# Side-chain variants of a helical minibinder against a NUDIX domain protein

A binder for this site on a NUDIX domain-containing protein from Actinomycetota had to match a mixed surface, where aromatic and aliphatic side chains lay among acidic residues, basic residues and exposed loop backbone. Covering nonpolar groups generally favors association, but it also strips water from neighboring polar groups, which then need new partners.

Target sequence: MKDRYLSVVDVYILLRRADGHILLMERANTGYADGQLCPPSGHLEDGESVIAGAIREASEEVGVFIAAQDLRCAHVVHYRSPEQQGRIGFFFVTDTWDGEPWNREPHKCARLLWTDPANPPATTVAYTAGALHQIANGNSFSLDGWPESDLLHR

Starting minibinder, 69 residues: MTMEELRDKFKAFSAEYRKYFLDGYNNSSDPELRAEYRAEYKEFAKFDRPVMERLAELADEEDRRRAAQ

Here is the predicted structure of the unmutated complex.
Amino acid sequence: MKDRYLSVVDVYILLRRADGHILLMERANTGYADGQLCPPSGHLEDGESVIAGAIREASEEVGVFIAAQDLRCAHVVHYRSPEQQGRIGFFFVTDTWDGEPWNREPHKCARLLWTDPANPPATTVAYTAGALHQIANGNSFSLDGWPESDLLHR
Amino acid sequence: MTMEELRDKFKAFSAEYRKYFLDGYNNSSDPELRAEYRAEYKEFAKFDRPVMERLAELADEEDRRRAAQ
């Protein structure tokens, strides 16, 4: 069996209200980007699709149920962290869910905030703010943290 | 057992219970069975929130008692 390069897959869930605002969570006590805002999100686990993972993360973090048919993949980012770890982020959007979002993980999340994705707070995690910008411009895919030559052409 | 430990145990139980119904919903093509899984999830969600909130309150109260000693 050949050794293969592996990337972490992350799922992000943009719960979008009728006014167009999305839900962000302020990170706390996580050891990364604490004090900054990001949507409900997490690592994809073994044995689940990205759709199933998104549904699970929304349930675990803010206690809502999302039907798979109500998720739309709005953007995929191929991200390279400053630590040079490669990650693939799936950003899903939904306008429909059951339940009212609430802070289900208060040890890891200081508060919930509804915000205009066109003008997110300056404390939004740079990776998230970049993806929101791309989504607003109608782009389905982006690179972040890779050499500039890769960004110019296919 | 501390209230924080009890809260952590309930959180773990709740995660497994939620996963059971989410997996059932995601893996079924039968509309009636999907509706049953969704209904069970929603019913549990009504229970989950007040229990989690109460356990957080009790954990905070316990911490205040320890700090006052």

Nothing was tested experimentally; all structures and effects on binding were computed. Each variant was made from the best design so far, called the incumbent, and compared with it.

## Helix 2 at target F65 and D98

With R38P, the binder was predicted to grip the target far worse. In the starting design, R38 on binder helix 2 lay against target F65 and formed a salt bridge with target D98. The variant could not be placed reliably on the target. Proline lacks arginine's reach and charge and also interrupts helical hydrogen bonding, so lost contacts, a distorted helix or both may have been responsible. The starting design remained the incumbent.

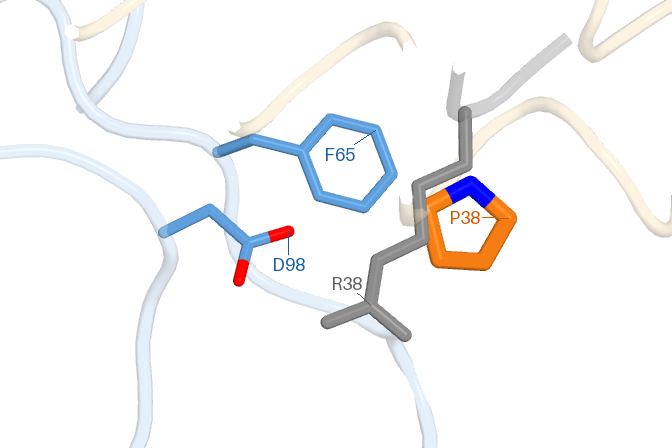
R38P is overlaid on the earlier design's pose near target F65 and D98, with the old side chain gray, the new one orange and target residues blue. Here and below, any dashes link polar atoms that lie close in one sampled model; a bond that most other predictions lack is treated as absent in the text.

## Helix 1 near target H107 and F65

For the E4R variant, binding was expected to be stronger than the incumbent's. E4, near the start of binder helix 1, had no persistent target contact, whereas R4 grazed target H107. Binder R18 also gained a hydrogen bond to the backbone of target S59, while binder R7 stopped packing against target H107. The marginal new contact explained little, although the charge reversal may have suited a loop that also carried target E105. E4R was carried forward.

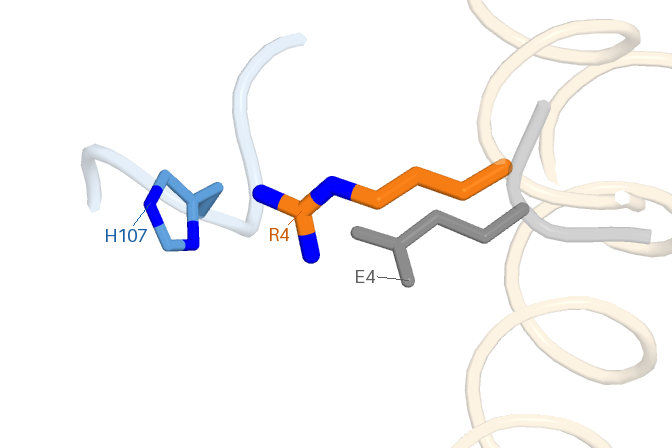
E4R is shown beside target H107.

Once R7H/L22S was introduced, the binder was predicted to hold the target more tightly than the incumbent did. Both mutations lay on helix 1. R7 had brushed target P106, and H7 had no stable partner. L22 had rested against target I55 and F65, which the smaller S22 only just reached. These diminished contacts did not explain the gain, and the comparison could not assign it to either mutation. Both joined E4R in the incumbent.

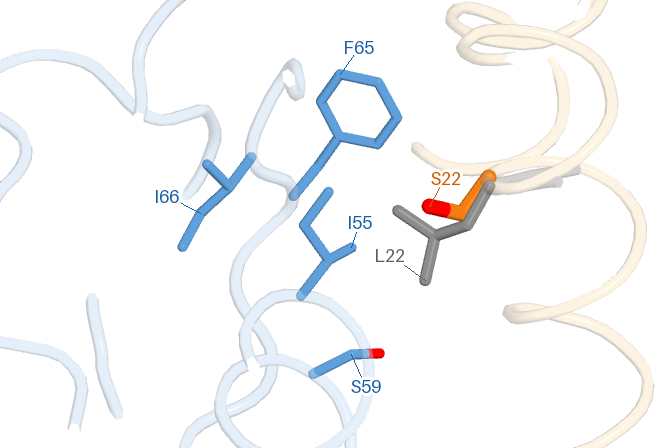
L22S is shown with target I55, S59, F65 and I66.

## The surfaces around target W102 and A68

R49S/M52Y was computed to be strongly unfavorable for binding. On binder helix 2, R49 had leaned on target W102, and M52 on target W102 and R104. No dependable bound arrangement emerged for the variant. Long, flexible side chains can mold themselves to an indole ring, so serine may have been too short, or tyrosine too bulky and rigid. Their effects were not separated, and the pair was dropped.

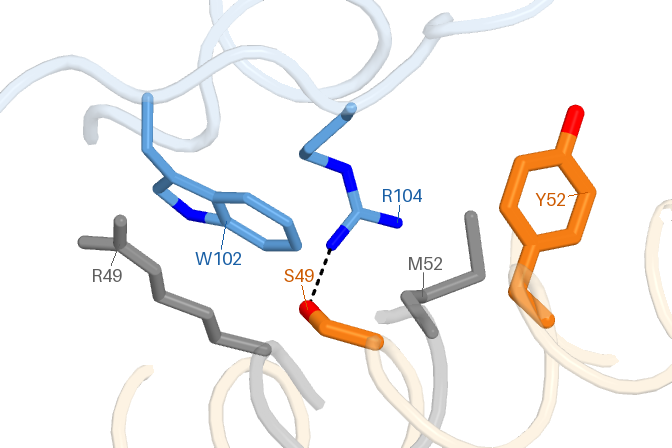
R49S and M52Y are shown with target W102 and R104.

The predicted outcome of N26I/R49A was a large loss of target engagement. N26 on binder helix 1 had touched target A68 and hydrogen-bonded to its backbone, while binder R49 had covered part of target W102. The variant's position on the target was again uncertain. An isoleucine side chain cannot hydrogen-bond, and alanine offers little packing surface. This variant and the preceding one both shortened R49, which suggested a role for that residue without isolating it. The incumbent was retained.

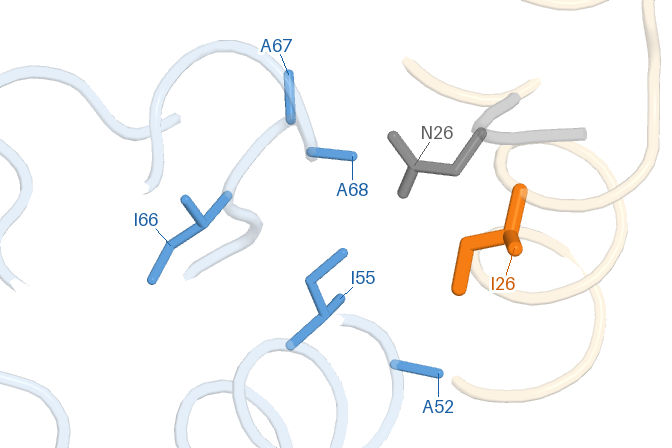
N26I is shown among target A52, I55, I66, A67 and A68.

## The helix 1 face from target R104 to F65

A15D probably made a far better binder, according to the prediction. A15 on helix 1 had made only glancing contact with target E60. D15 formed a salt bridge with target R104 and packed against target E60, despite their shared negative charge. Binder K11 also settled against target R104, another like-charge pairing, and hydrogen-bonded to the backbone of target E60. Binder R18 lost its hydrogen bonding to target S59. The aspartate plausibly completed a network of alternating charges whose attractions outweighed its repulsions. A15D entered the incumbent.

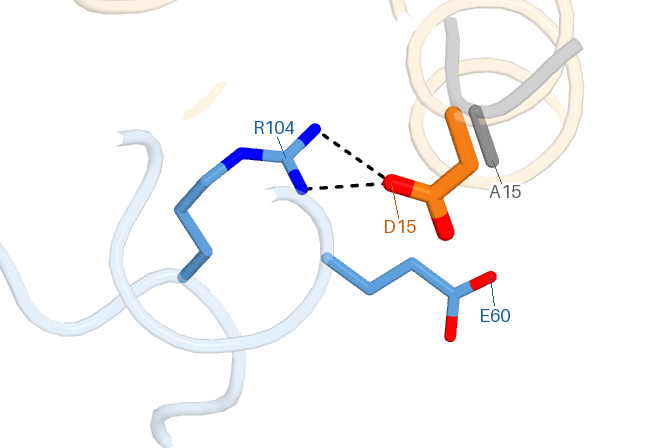
A15D is shown with target E60 and R104.

With S22L, the modelled grip on the target was about the same. Restoring leucine recovered packing against target I55 and F65, and binder R4 gained packing and a hydrogen bond with target H107. However, binder N26 lost its hydrogen bond to the backbone of target I66, and binder K42 lost contact with target D98. In this background, extra nonpolar surface at position 22 appeared to offer no net benefit, and S22 stayed.

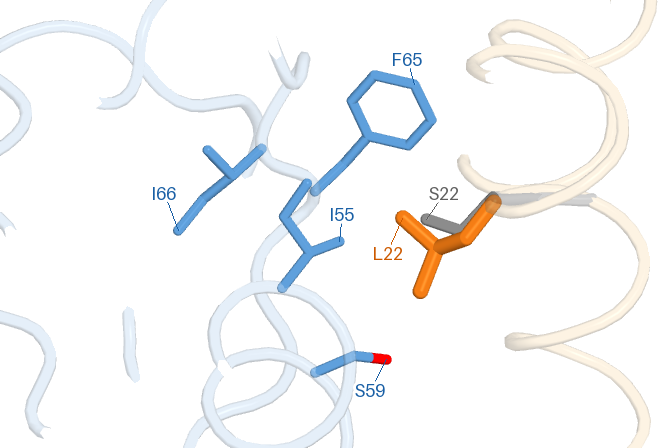
S22L is shown with target I55, S59, F65 and I66.

For S14D/Y25T, binding was expected to be weaker than the incumbent's. At binder position 14, a hydrogen bond to target R104 became a salt bridge. Farther along helix 1, Y25 had spanned target F65 and A67, whereas T25 reached only F65, although binder S22 and N26 picked up packing on that patch. The salt bridge from binder D48 to target R104 disappeared, as did the packing of binder K11 on target E105 and binder K19 on target R56. D14 may have competed with D48 for the same arginine, or threonine may have covered too little surface. Neither mutation was kept.

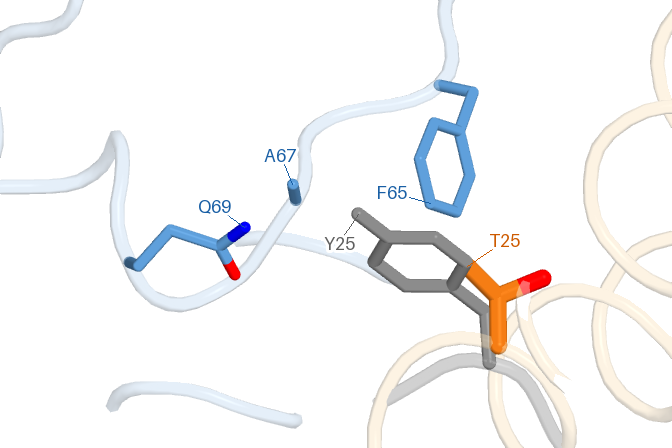
Y25T is shown with target F65, A67 and Q69.

Once R18T was made, the binder was predicted to hold on about as tightly as the incumbent. R18 on helix 1 had hydrogen-bonded to the backbone of target G63 and lain against the similarly charged target R104. T18 hydrogen-bonded to target S59 instead. Binder Y41 gained packing on that serine, while the links from binder N26 to target I66 and binder E53 to target W102 lapsed. The new contacts and reduced repulsion may have balanced the losses. R18 was retained.

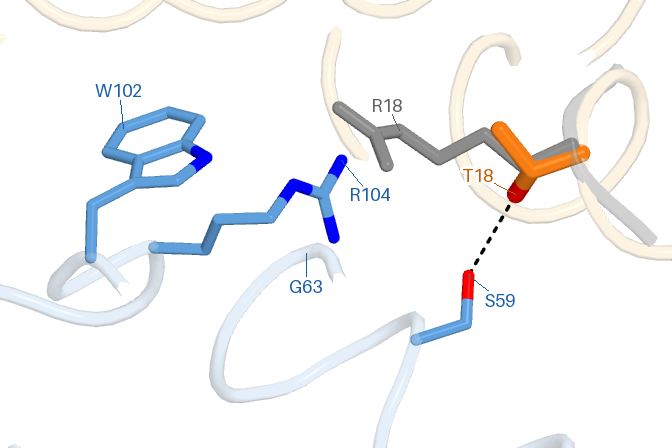
R18T is shown with target S59, G63, W102 and R104.

## Aromatic contacts along the target F65 loop

D15Q/Y41W was computed to be unfavorable for binding. Binder Q15 still touched target E60 but lacked the salt bridge to target R104, and binder K11 lost its contacts with both. On binder helix 2, Y41 had hydrogen-bonded to target S59 and the backbone of target V64 while packing against V64 and F65. W41 covered target G63, V64 and F65 without those hydrogen bonds. Binder R18 regained hydrogen bonding to target S59, apparently without making up the deficit. Each mutation removed polar interactions, so either could have contributed, and the incumbent stood.

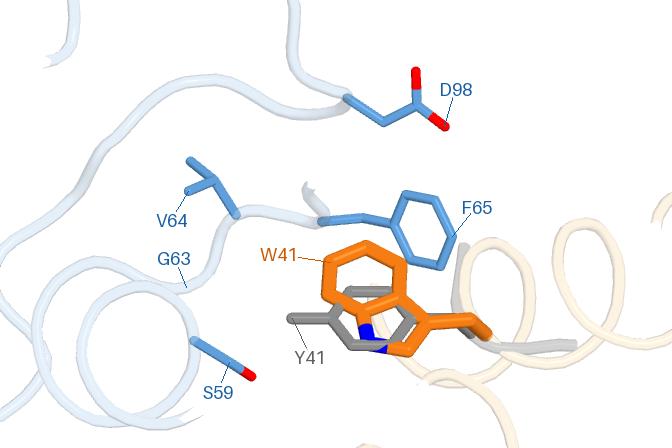
Y41W is shown among target S59, G63, V64, F65 and D98.

The predicted result of Y25N/R38E was a large drop in engagement. Binder Y25 and R38 had both contacted target F65 from their respective helices, with Y25 extending to target A67 and R38 pairing with target D98. The variant yielded no trustworthy complex. Asparagine removed the aromatic surface, and glutamate would have placed a negative charge near the target aspartate. Both were plausible liabilities, and neither was carried forward.

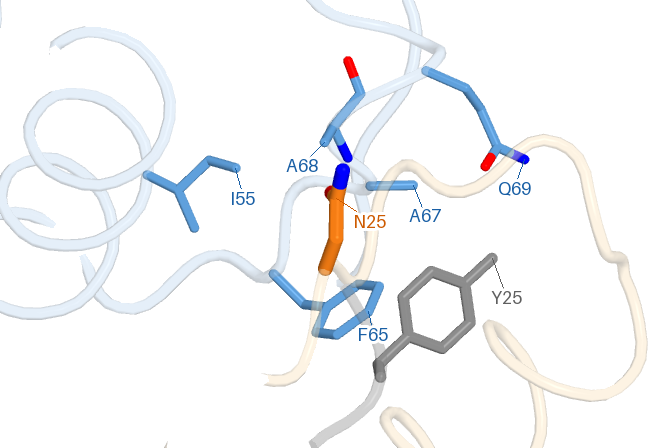
Y25N is overlaid on the earlier design's pose near target I55, F65, A67, A68 and Q69.

Y25I, as modelled, probably made a worse binder. I25 kept contact with target F65 but did not reach target A67. Binder S22 gained packing against target F65, while binder K19 and K42 lost theirs against target R56 and D98, respectively. This single mutation suggested that hydrophobicity alone was insufficient at position 25 and that the reach of the tyrosine ring mattered, consistent with the threonine and asparagine variants. Y25 was kept.

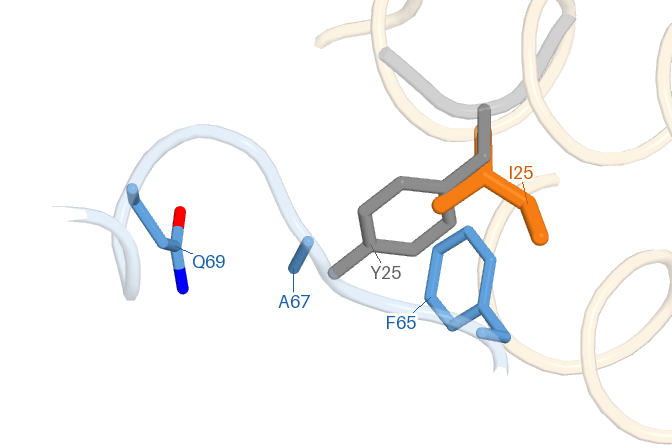
Y25I is shown with target F65, A67 and Q69.

## Charged side chains facing target D98 through E105

With E53L, the binder was predicted to grip the target about equally well. Glutamate and leucine at this helix 2 position both rested against target W102, and no other contacts changed. The interaction therefore seemed to need some side-chain surface but no negative charge. The incumbent kept E53.

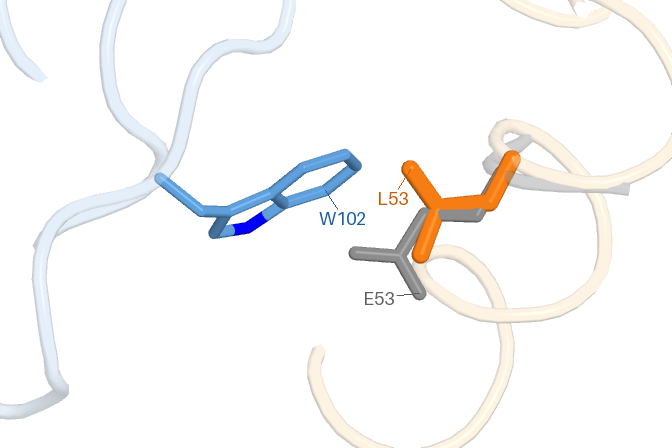
E53L is shown beside target W102.

For the R38K variant, expected binding was on par with the incumbent's. Binder K38 preserved the contact with target F65 and the salt bridge to target D98, and also packed against that aspartate. Lysine and arginine both offer an aliphatic stem with a positive tip, which probably explained their equivalence; proline and glutamate lacked that combination. R38 remained in place.

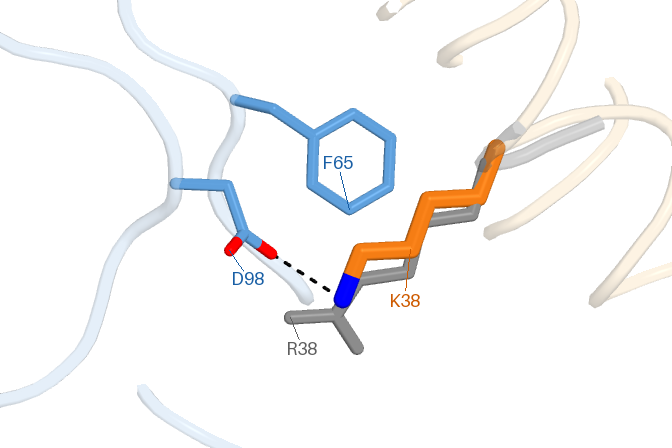
R38K is shown with target F65 and D98.

Once K42R was introduced, the computed hold on the target roughly matched the incumbent's. K42 on binder helix 2 had packed against target D98, and R42 formed a salt bridge with it. Because binder R38 already paired with that carboxylate, another ionic partner may have added little. The mutation was not adopted.

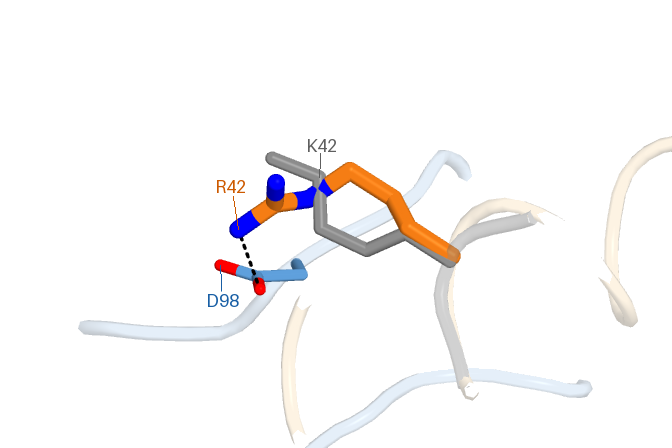
K42R is shown beside target D98.

K11N had no appreciable predicted effect on binding. K11 on binder helix 1 had formed a salt bridge with target E105, hydrogen-bonded to the backbone of target E60, and lain along target R104 and E105. N11 replaced these contacts with a hydrogen bond to target R104. Binder R18 switched its hydrogen bonding from target G63 to S59, and binder M52 and E53 lost packing against target R104 and W102, respectively. Relief of charge repulsion beside the target arginine, together with the new hydrogen bonds, may have offset the losses. The incumbent was unchanged.

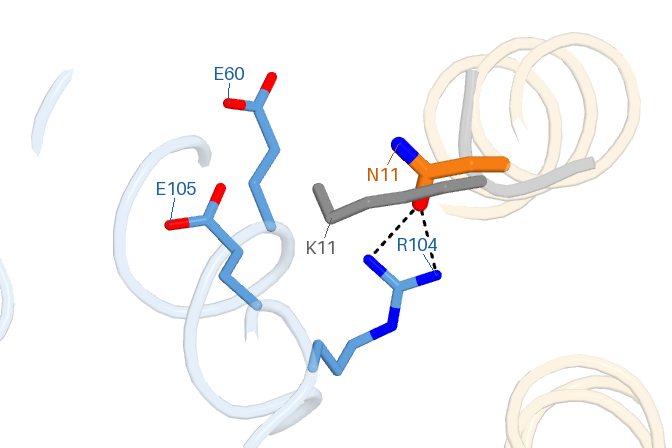
K11N is shown with target E60, R104 and E105.

## The whole interface

The best design carried E4R/R7H/A15D/L22S. It was predicted to bind far better than the starting design, and its interface was modelled with confidence.

Final sequence: MTMRELHDKFKAFSDEYRKYFSDGYNNSSDPELRAEYRAEYKEFAKFDRPVMERLAELADEEDRRRAAQ

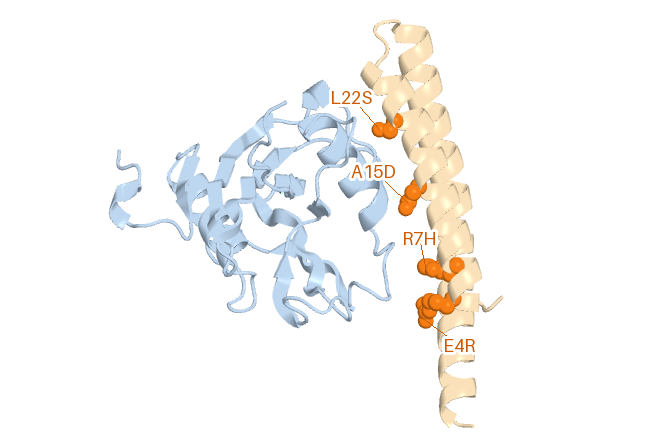
The final complex is shown with the target pale blue, the binder pale orange and the side chains that differ from the start as orange spheres.

The predictions favored a binder that surrounded target R104 with compatible polar groups. Aspartate at binder position 15 gave the largest gain, alongside a hydrogen bond from binder S14 and a salt bridge from binder D48. At the target F65 loop, they favored a long aromatic side chain at binder position 25 and either arginine or lysine at position 38 to reach target D98. Arginine was also preferred to glutamate at binder position 4.

The best design further used binder N26 and Y41 to hydrogen-bond to the target backbone, and the flexible binder R49 and M52 to cover target W102, although these positions were varied only in double mutants. Binder positions 11, 18, 22, 42 and 53 tolerated the alternatives tried singly, and added packing or an extra salt bridge there brought no predicted gain.

The predictions disfavored proline at binder position 38 and a shorter side chain at position 25. With less certainty about individual causes, they also disfavored combinations that placed an acid at binder position 14 or 38, neutralized D15, removed the hydrogen bonds of N26 or Y41, shortened R49, or put a bulky ring at position 52.